# A minibinder for an Alicyclobacillus YlbF family regulator

The binder covers a mostly helical surface of this Alicyclobacillus YlbF family regulator, where nonpolar side chains lie among charged ones. The binder has 66 residues and reaches the target with two helices. Every structure and outcome here is computed, without experimental confirmation.

Target: MNPYDKARELAQSIQSSEVARRLKDTKERIEQDSSTLAVLQEYRYREWELQTKLVDGQELTEAERESIDKLRNMVQSNPDIAVYLEAERQLTVMLMDIQDILSQTMDEFVFSHPGETDTAELD

Starting binder: LKGMTIGQLKIAALILRYLEHEAFNAVIRAIDNGDSDADVQRARANLRTIHSAFQAVMDELRRRTQ

The predicted pose of the binder on its target:
């Protein structure tokens, strides 16, 4: 059994999934509507901006919380953006689950941390 | 990062964006729920780790696609 052939079959399976179809279709519609694209971009930039403040140890102001809540409401009320974000989330979770499946097969072949070159089982 | 393909970087960016979104919400929930200072700081540290990794991946993607 050739692992590369199976990986190509897996990629095709993902590409033909309903999640991938919804993601592709909504992405294309969003890209073709500049006002819709701008809303999604503003939401992602604002969230990133506030994340940066929290990382730096700052607190979010009431105005900042209201601003992100307003943008969340705007993206949830836009059917293409809402479907796109949910499909993106679902695809991401699917890829993480696949990575976990692969990781389980690699446990016996890889060291767990730097410097572990002795027998793999210390516990 | 220089040893990763653009495809590998794109997958990493997708996963890190999801994790960063979840970590951001976890910080907000910890503060809003009145969780202990230690729990809030743990949530912030987790967000910081994910945020730094995401920024590094996005910086490398921008460098390769400019």
């Amino acid at each position: 059994m050739n692992p590369y052939d199976k990986a190509r079959e897996l990629a095709q399976s993902i590409q033909s999934s309903e999640v991938a179809r919804r993601l592709k279709d909504t992405k294309e519609r969003i890209e073709q509507d500049s006002s819709t694209l701008a809303v999604l971009q503003e939401y992602r930039y604002r969230e990133w901006e506030l994340q940066t403040k929290l990382v730096d140890g700052q607190e979010l102001t009431e105005a900042e919380r209201e601003s992100i809540d307003k943008l969340r409401n705007m993206v949830q009320s836009n059917p293409d953006i809402a479907v796109y974000l949910e499909a993106e989330r679902q695809l991401t979770v699917m890829l993480m689950d696949i990575q976990d499946i692969l990781s389980q097969t690699m446990d016996e072949f890889v060291f767990s941390h730097p410097g572990e070159t002795d027998t793999a089982e210390l516990d | 990062l220089k040893g990763m393909t653009i495809g590998q970087l794109k997958i990493a960016a997708l996963i890190l964006r999801y994790l960063e979104h979840e970590a951001f919400n976890a910080v907000i929930r910890a503060i809003d729920n009145g969780d202990s200072d230690a729990d809030v700081q743990r949530a912030r540290a987790n967000l910081r780790t994910i945020h730094s990794a995401f920024q590094a991946v996005m910086d490398e993607l921008r460098r390769r696609t400019q």

All mutations are in the binder. Each design is compared with the working design, the best so far.

## R48D

Problem: R48, in helix 2, packs against target V55 and hydrogen-bonds to its backbone. Is predicted binding lost with R48D?

Solution: No, it is about the same. Aspartate only grazes V55, so the arginine's contacts seem dispensable. The mutation is not kept.

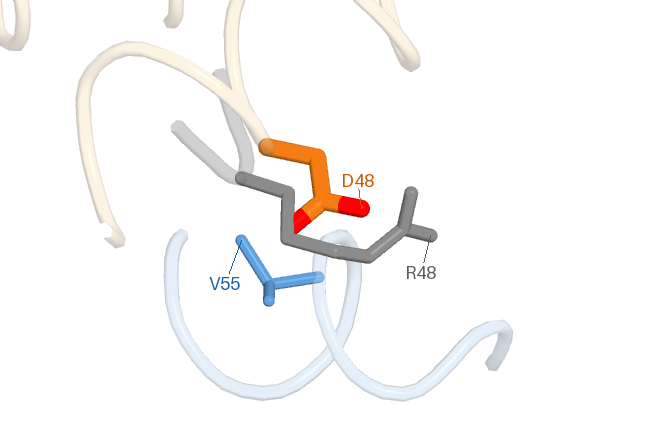
R48D beside target V55, with the old side chain gray, the new one orange and target residues blue. Throughout, dashed lines are the polar contacts of just the one model drawn; some don't hold up in repeat predictions, and the text doesn't count them.

## R17N, F24R, I28T

Problem: In helix 1, R17 lies against target R44 and salt-bridges E88. F24 nestles among target E47, L50, Q51, L54 and L60, while I28 grazes L54, L60 and R65. How would you describe these mutations' predicted impact?

Solution: Negative, most likely. R24 salt-bridges target E47 but leaves L50 and L60 and nears the like-charged R72. N17 and T28 touch little. Lost nonpolar packing may outweigh the new bridge.

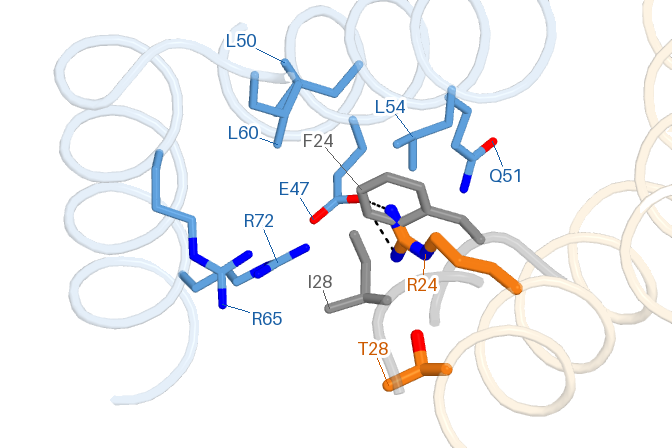
F24R and I28T with target E47, L54, L60 and R72.

## Q55M

Problem: Q55, in helix 2, brushes target W48. Rate Q55M as positive, negative or null for predicted affinity.

Solution: Null, most likely. Methionine finds no lasting contact, and there is little to lose. The starting binder remains the working design.

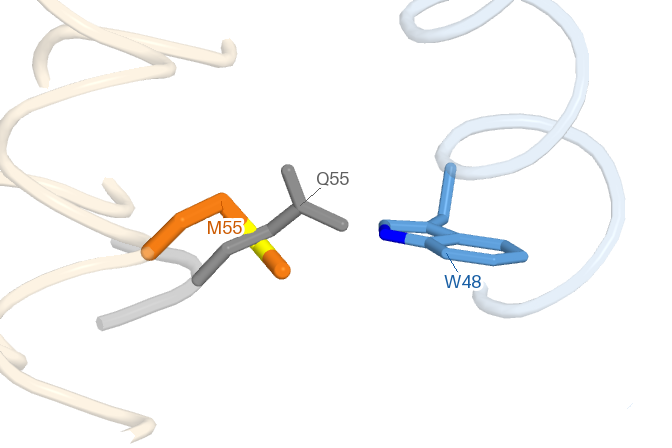
Q55M near target W48.

## F24Y, D32A

Problem: F24 fills its largely nonpolar patch, and D32 salt-bridges target R65. Is predicted binding lost with these mutations?

Solution: Yes, it declines. Tyrosine retains only target Q51 and L54, alanine cannot form the bridge, and binder N25 loses target R72. Either an ill-fitting hydroxyl or the missing charge could be responsible.

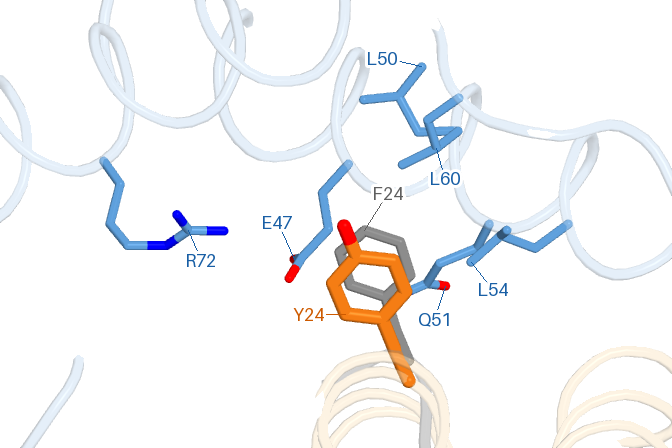
F24Y with target L50, Q51, L54 and L60.

## I15W, L47A, H51F

Problem: I15, in helix 1, rests on target M96. In helix 2, L47 contacts target L54 and V55, and H51 contacts W48 and V55. How would you describe the predicted impact?

Solution: Strongly negative, most likely. The binder cannot be placed reliably, so contacts offer no explanation and no single mutation can be blamed.

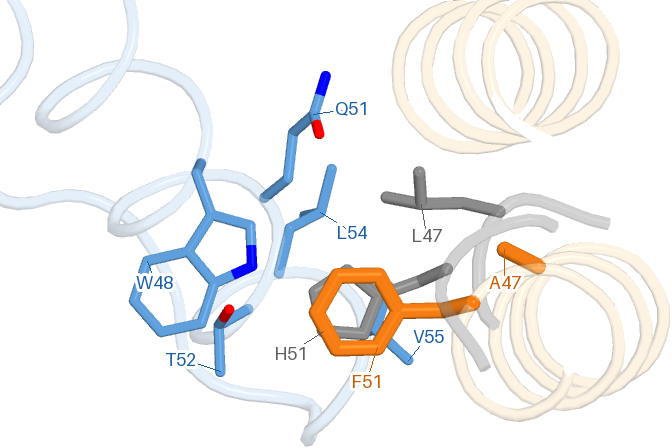
H51F and L47A with target W48, L54 and V55.

## R17Y, I28M, Q55E

Problem: R17 pairs with target E88 but sits beside the positive R44. I28 and Q55 touch the target only lightly. Rate these mutations for predicted affinity.

Solution: Positive, most likely. Y17 packs against and hydrogen-bonds to target R44, M28 lies against L60 and R65, and E55 hydrogen-bonds to W48. Relieved repulsion and fuller packing may both help. All three enter the working design.

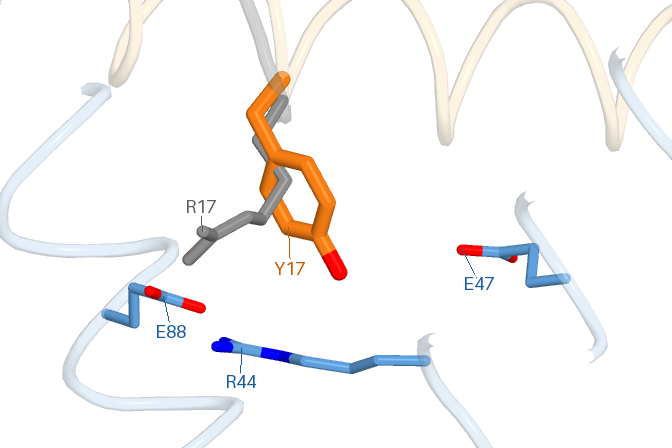
R17Y with target R44, E47 and E88.

## N25Q, L47A

Problem: N25, in helix 1, hydrogen-bonds to target R72, and L47 rests on target L54 and V55. Is predicted binding lost?

Solution: Yes, it declines. The longer glutamine misses R72, alanine scarcely reaches V55, and binder Y17 leaves target R44. Both positions may need their original reach.

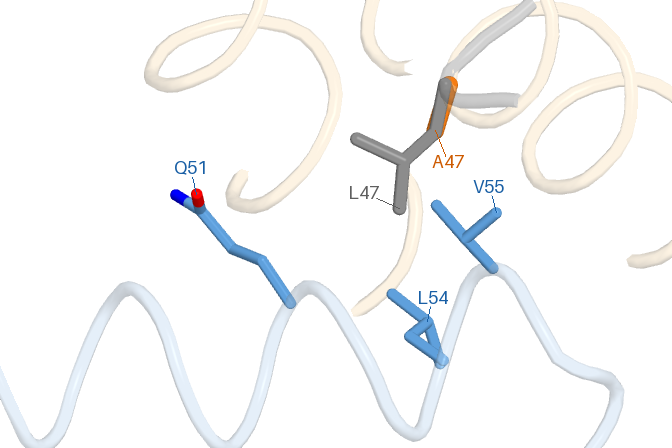
L47A with target Q51, L54 and V55.

## L19M, E20I

Problem: In helix 1, L19 grazes target M96 and E20 leans on target Q51. How would you describe the predicted impact?

Solution: Negligible, most likely. I20 still meets Q51, while M19 has no stable partner. Helix 2 gains packing on target W48 as helix 1 loses some on R44 and E47, perhaps an even trade. Neither mutation is kept.

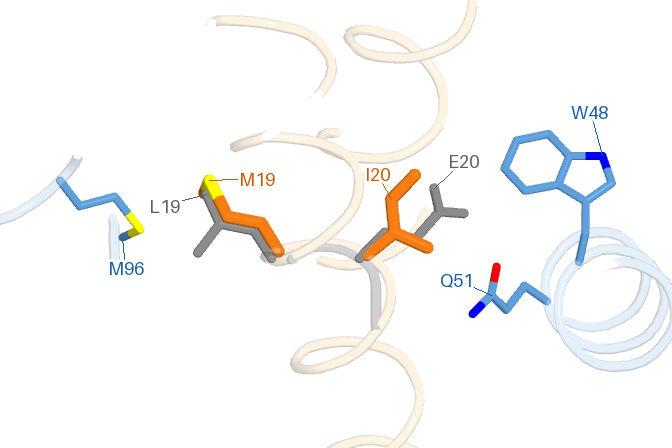
E20I and L19M with target W48, Q51 and M96.

## E20P

Problem: E20 contacts target Q51 from within helix 1. Rate E20P for predicted affinity.

Solution: Negative, most likely. Proline hardly touches Q51, and binder L14 and Y18 lose target T92 and V93, respectively, despite gains elsewhere. Lacking a backbone NH, proline probably distorts the helix.

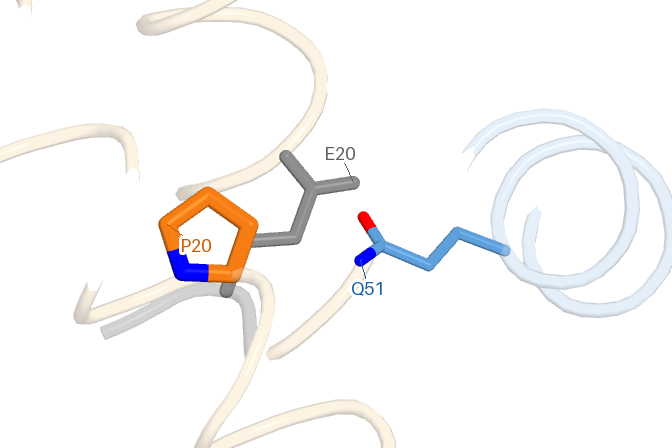
E20P beside target Q51.

## F24R, R48Y

Problem: F24 spans the patch from target E47 to L60, and R48 rests on target V55. Is predicted binding lost?

Solution: Yes, it declines. Y48 keeps V55. R24 salt-bridges target E47 but misses L60, and binder R44 loses its links to target G57 and E59. Arginine again seems a poor substitute for the ring.

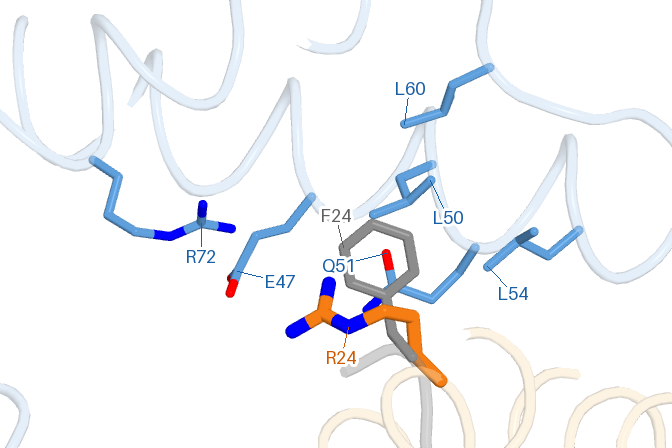
F24R with target E47, L50, L54 and L60.

## F24M

Problem: F24 touches target L50, L54 and L60 as well as E47 and Q51. How would you describe the predicted impact of methionine here?

Solution: Negative, most likely. M24 keeps E47 and Q51 but loses the leucines. This lone mutation suggests that the ring's shape matters beyond its nonpolar character.

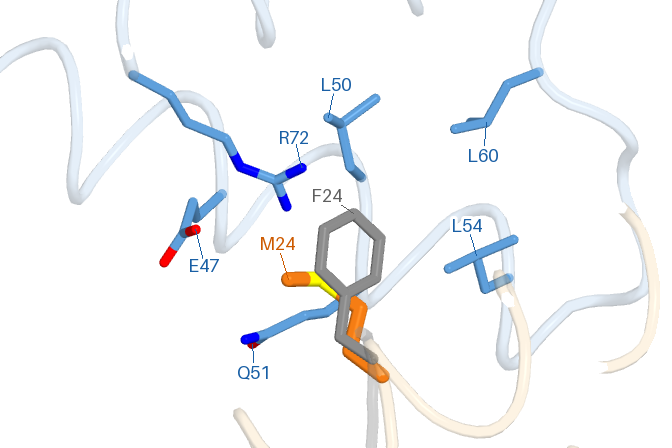
F24M with target E47, L50, Q51, L54 and L60.

## M28L

Problem: M28 lies against target L60 and R65. Rate M28L for predicted affinity.

Solution: Positive, most likely. Leucine retains only R65, so contacts do not explain the gain; its lower flexibility may help. L28 joins the working design.

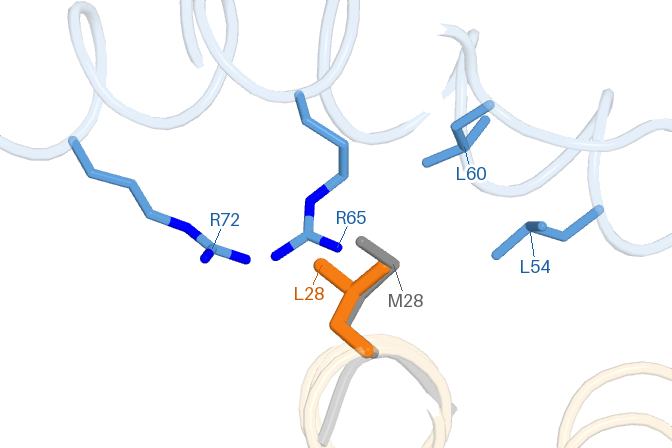
M28L with target L60 and R65.

## Y17Q, N25K, L28Y

Problem: Y17 and N25 hydrogen-bond to target R44 and R72, respectively, and L28 rests on R65. Is predicted binding lost?

Solution: Yes, it declines sharply. Y28 keeps R65, but Q17 merely brushes target R44 and E88, and K25 has no lasting partner. Lost hydrogen bonds and a positive charge near R72 may both hurt.

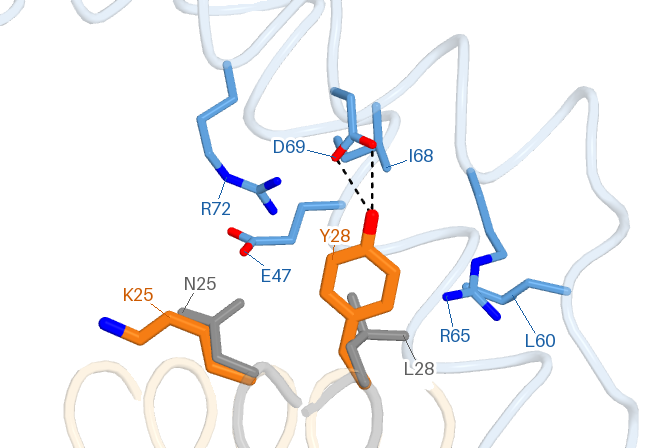
L28Y and N25K with target L60, R65 and R72.

## E20A, F54L

Problem: E20 leans on target Q51, while F54, in helix 2, has no consistent target contact. How would you describe the predicted impact?

Solution: Strongly positive, most likely. A20 scarcely touches Q51, but binder L47 now packs against it and H51 hydrogen-bonds to it. Binder L54 and H51 reach target W48, although E55 loses its hydrogen bond there. Smaller side chains may let helix 2 settle closer. Both mutations are carried forward.

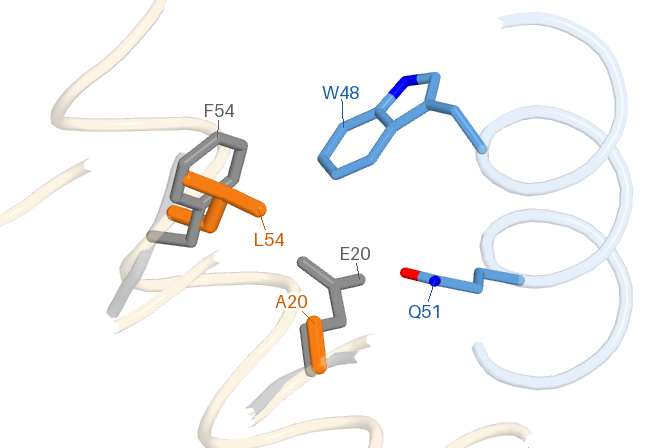
E20A and F54L with target W48 and Q51.

## A20L, F24L, R44Q

Problem: A20 grazes target Q51, and F24 covers the leucine patch. Binder R44, in helix 2, hydrogen-bonds to the backbone of target L54 and Q58 and salt-bridges E59. Rate these mutations for predicted affinity.

Solution: Strongly negative, most likely. L24 misses the leucines, and Q44 loses the arginine's bonds. L20 reaches target W48 and Q51, perhaps displacing binder L47 and H51, which lose contacts with Q51. Any of these could contribute.

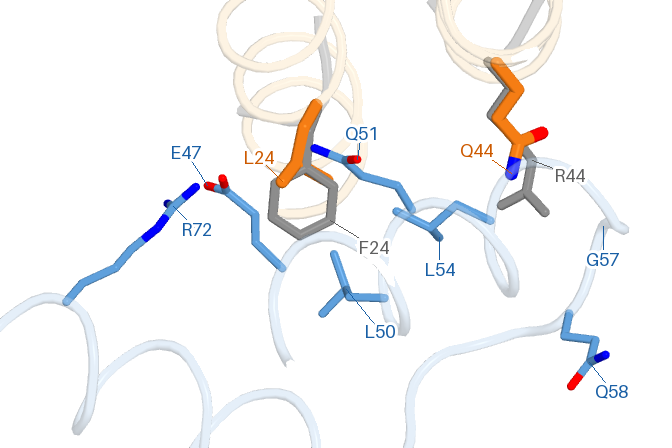
F24L and R44Q with target L50, L54, G57 and Q58.

## Y18L, A20Q

Problem: Y18, in helix 1, lies across target R89, T92 and M96, and A20 grazes Q51. Is predicted binding lost?

Solution: Yes, it declines. L18 falls short of M96. Q20 hydrogen-bonds to target Q51, but binder H51 loses its own bond there and L47 its packing. Reduced coverage and competition for Q51 are both plausible causes.

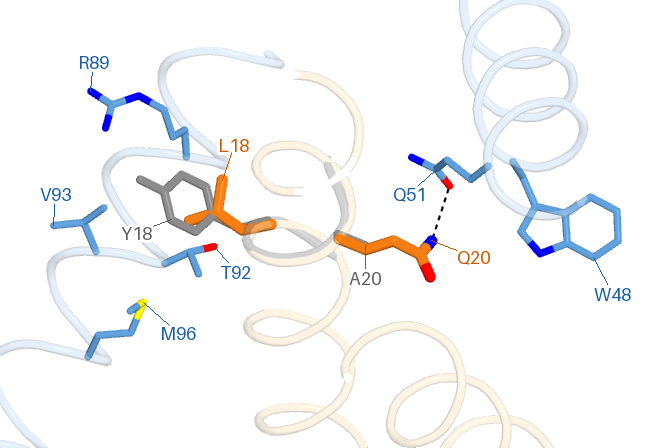
Y18L and A20Q with target Q51, R89, T92 and M96.

## What this target wants

The best design carries R17Y, E20A, I28L, F54L and Q55E. It has a confidently modelled interface and is predicted to bind far better than the start.

Best design: LKGMTIGQLKIAALILYYLAHEAFNAVLRAIDNGDSDADVQRARANLRTIHSALEAVMDELRRRTQ

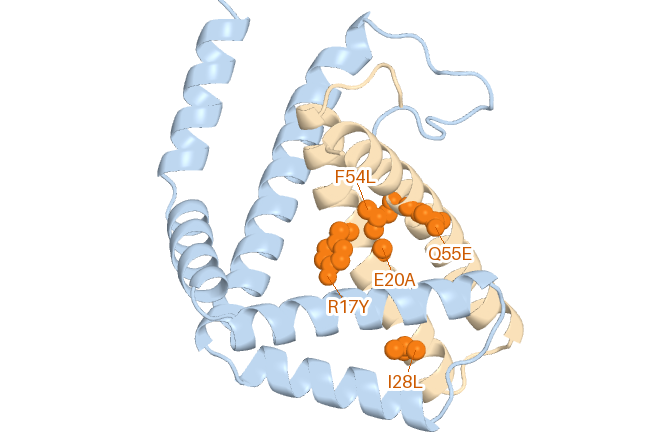
The final complex, with the target pale blue, the binder pale orange and side chains differing from the start as orange spheres.

On binder helix 1, the predictions favor phenylalanine at 24 for the target's leucine patch, and leucine over methionine at 28 beside target R65. They also favor, with evidence from combined mutations only, tyrosines at 17 and 18, alanine at 20, and N25 and D32 facing target R72 and R65.

On helix 2, the favored design has R44 binding the target's loop, L47 covering target L54 and V55, and H51 and L54 meeting target W48. Binder positions 48 and 55 appear tolerant.

The predictions argue against replacing F24, putting proline at 20, and combining mutations that strip polar contacts or disturb helix 2 around target Q51.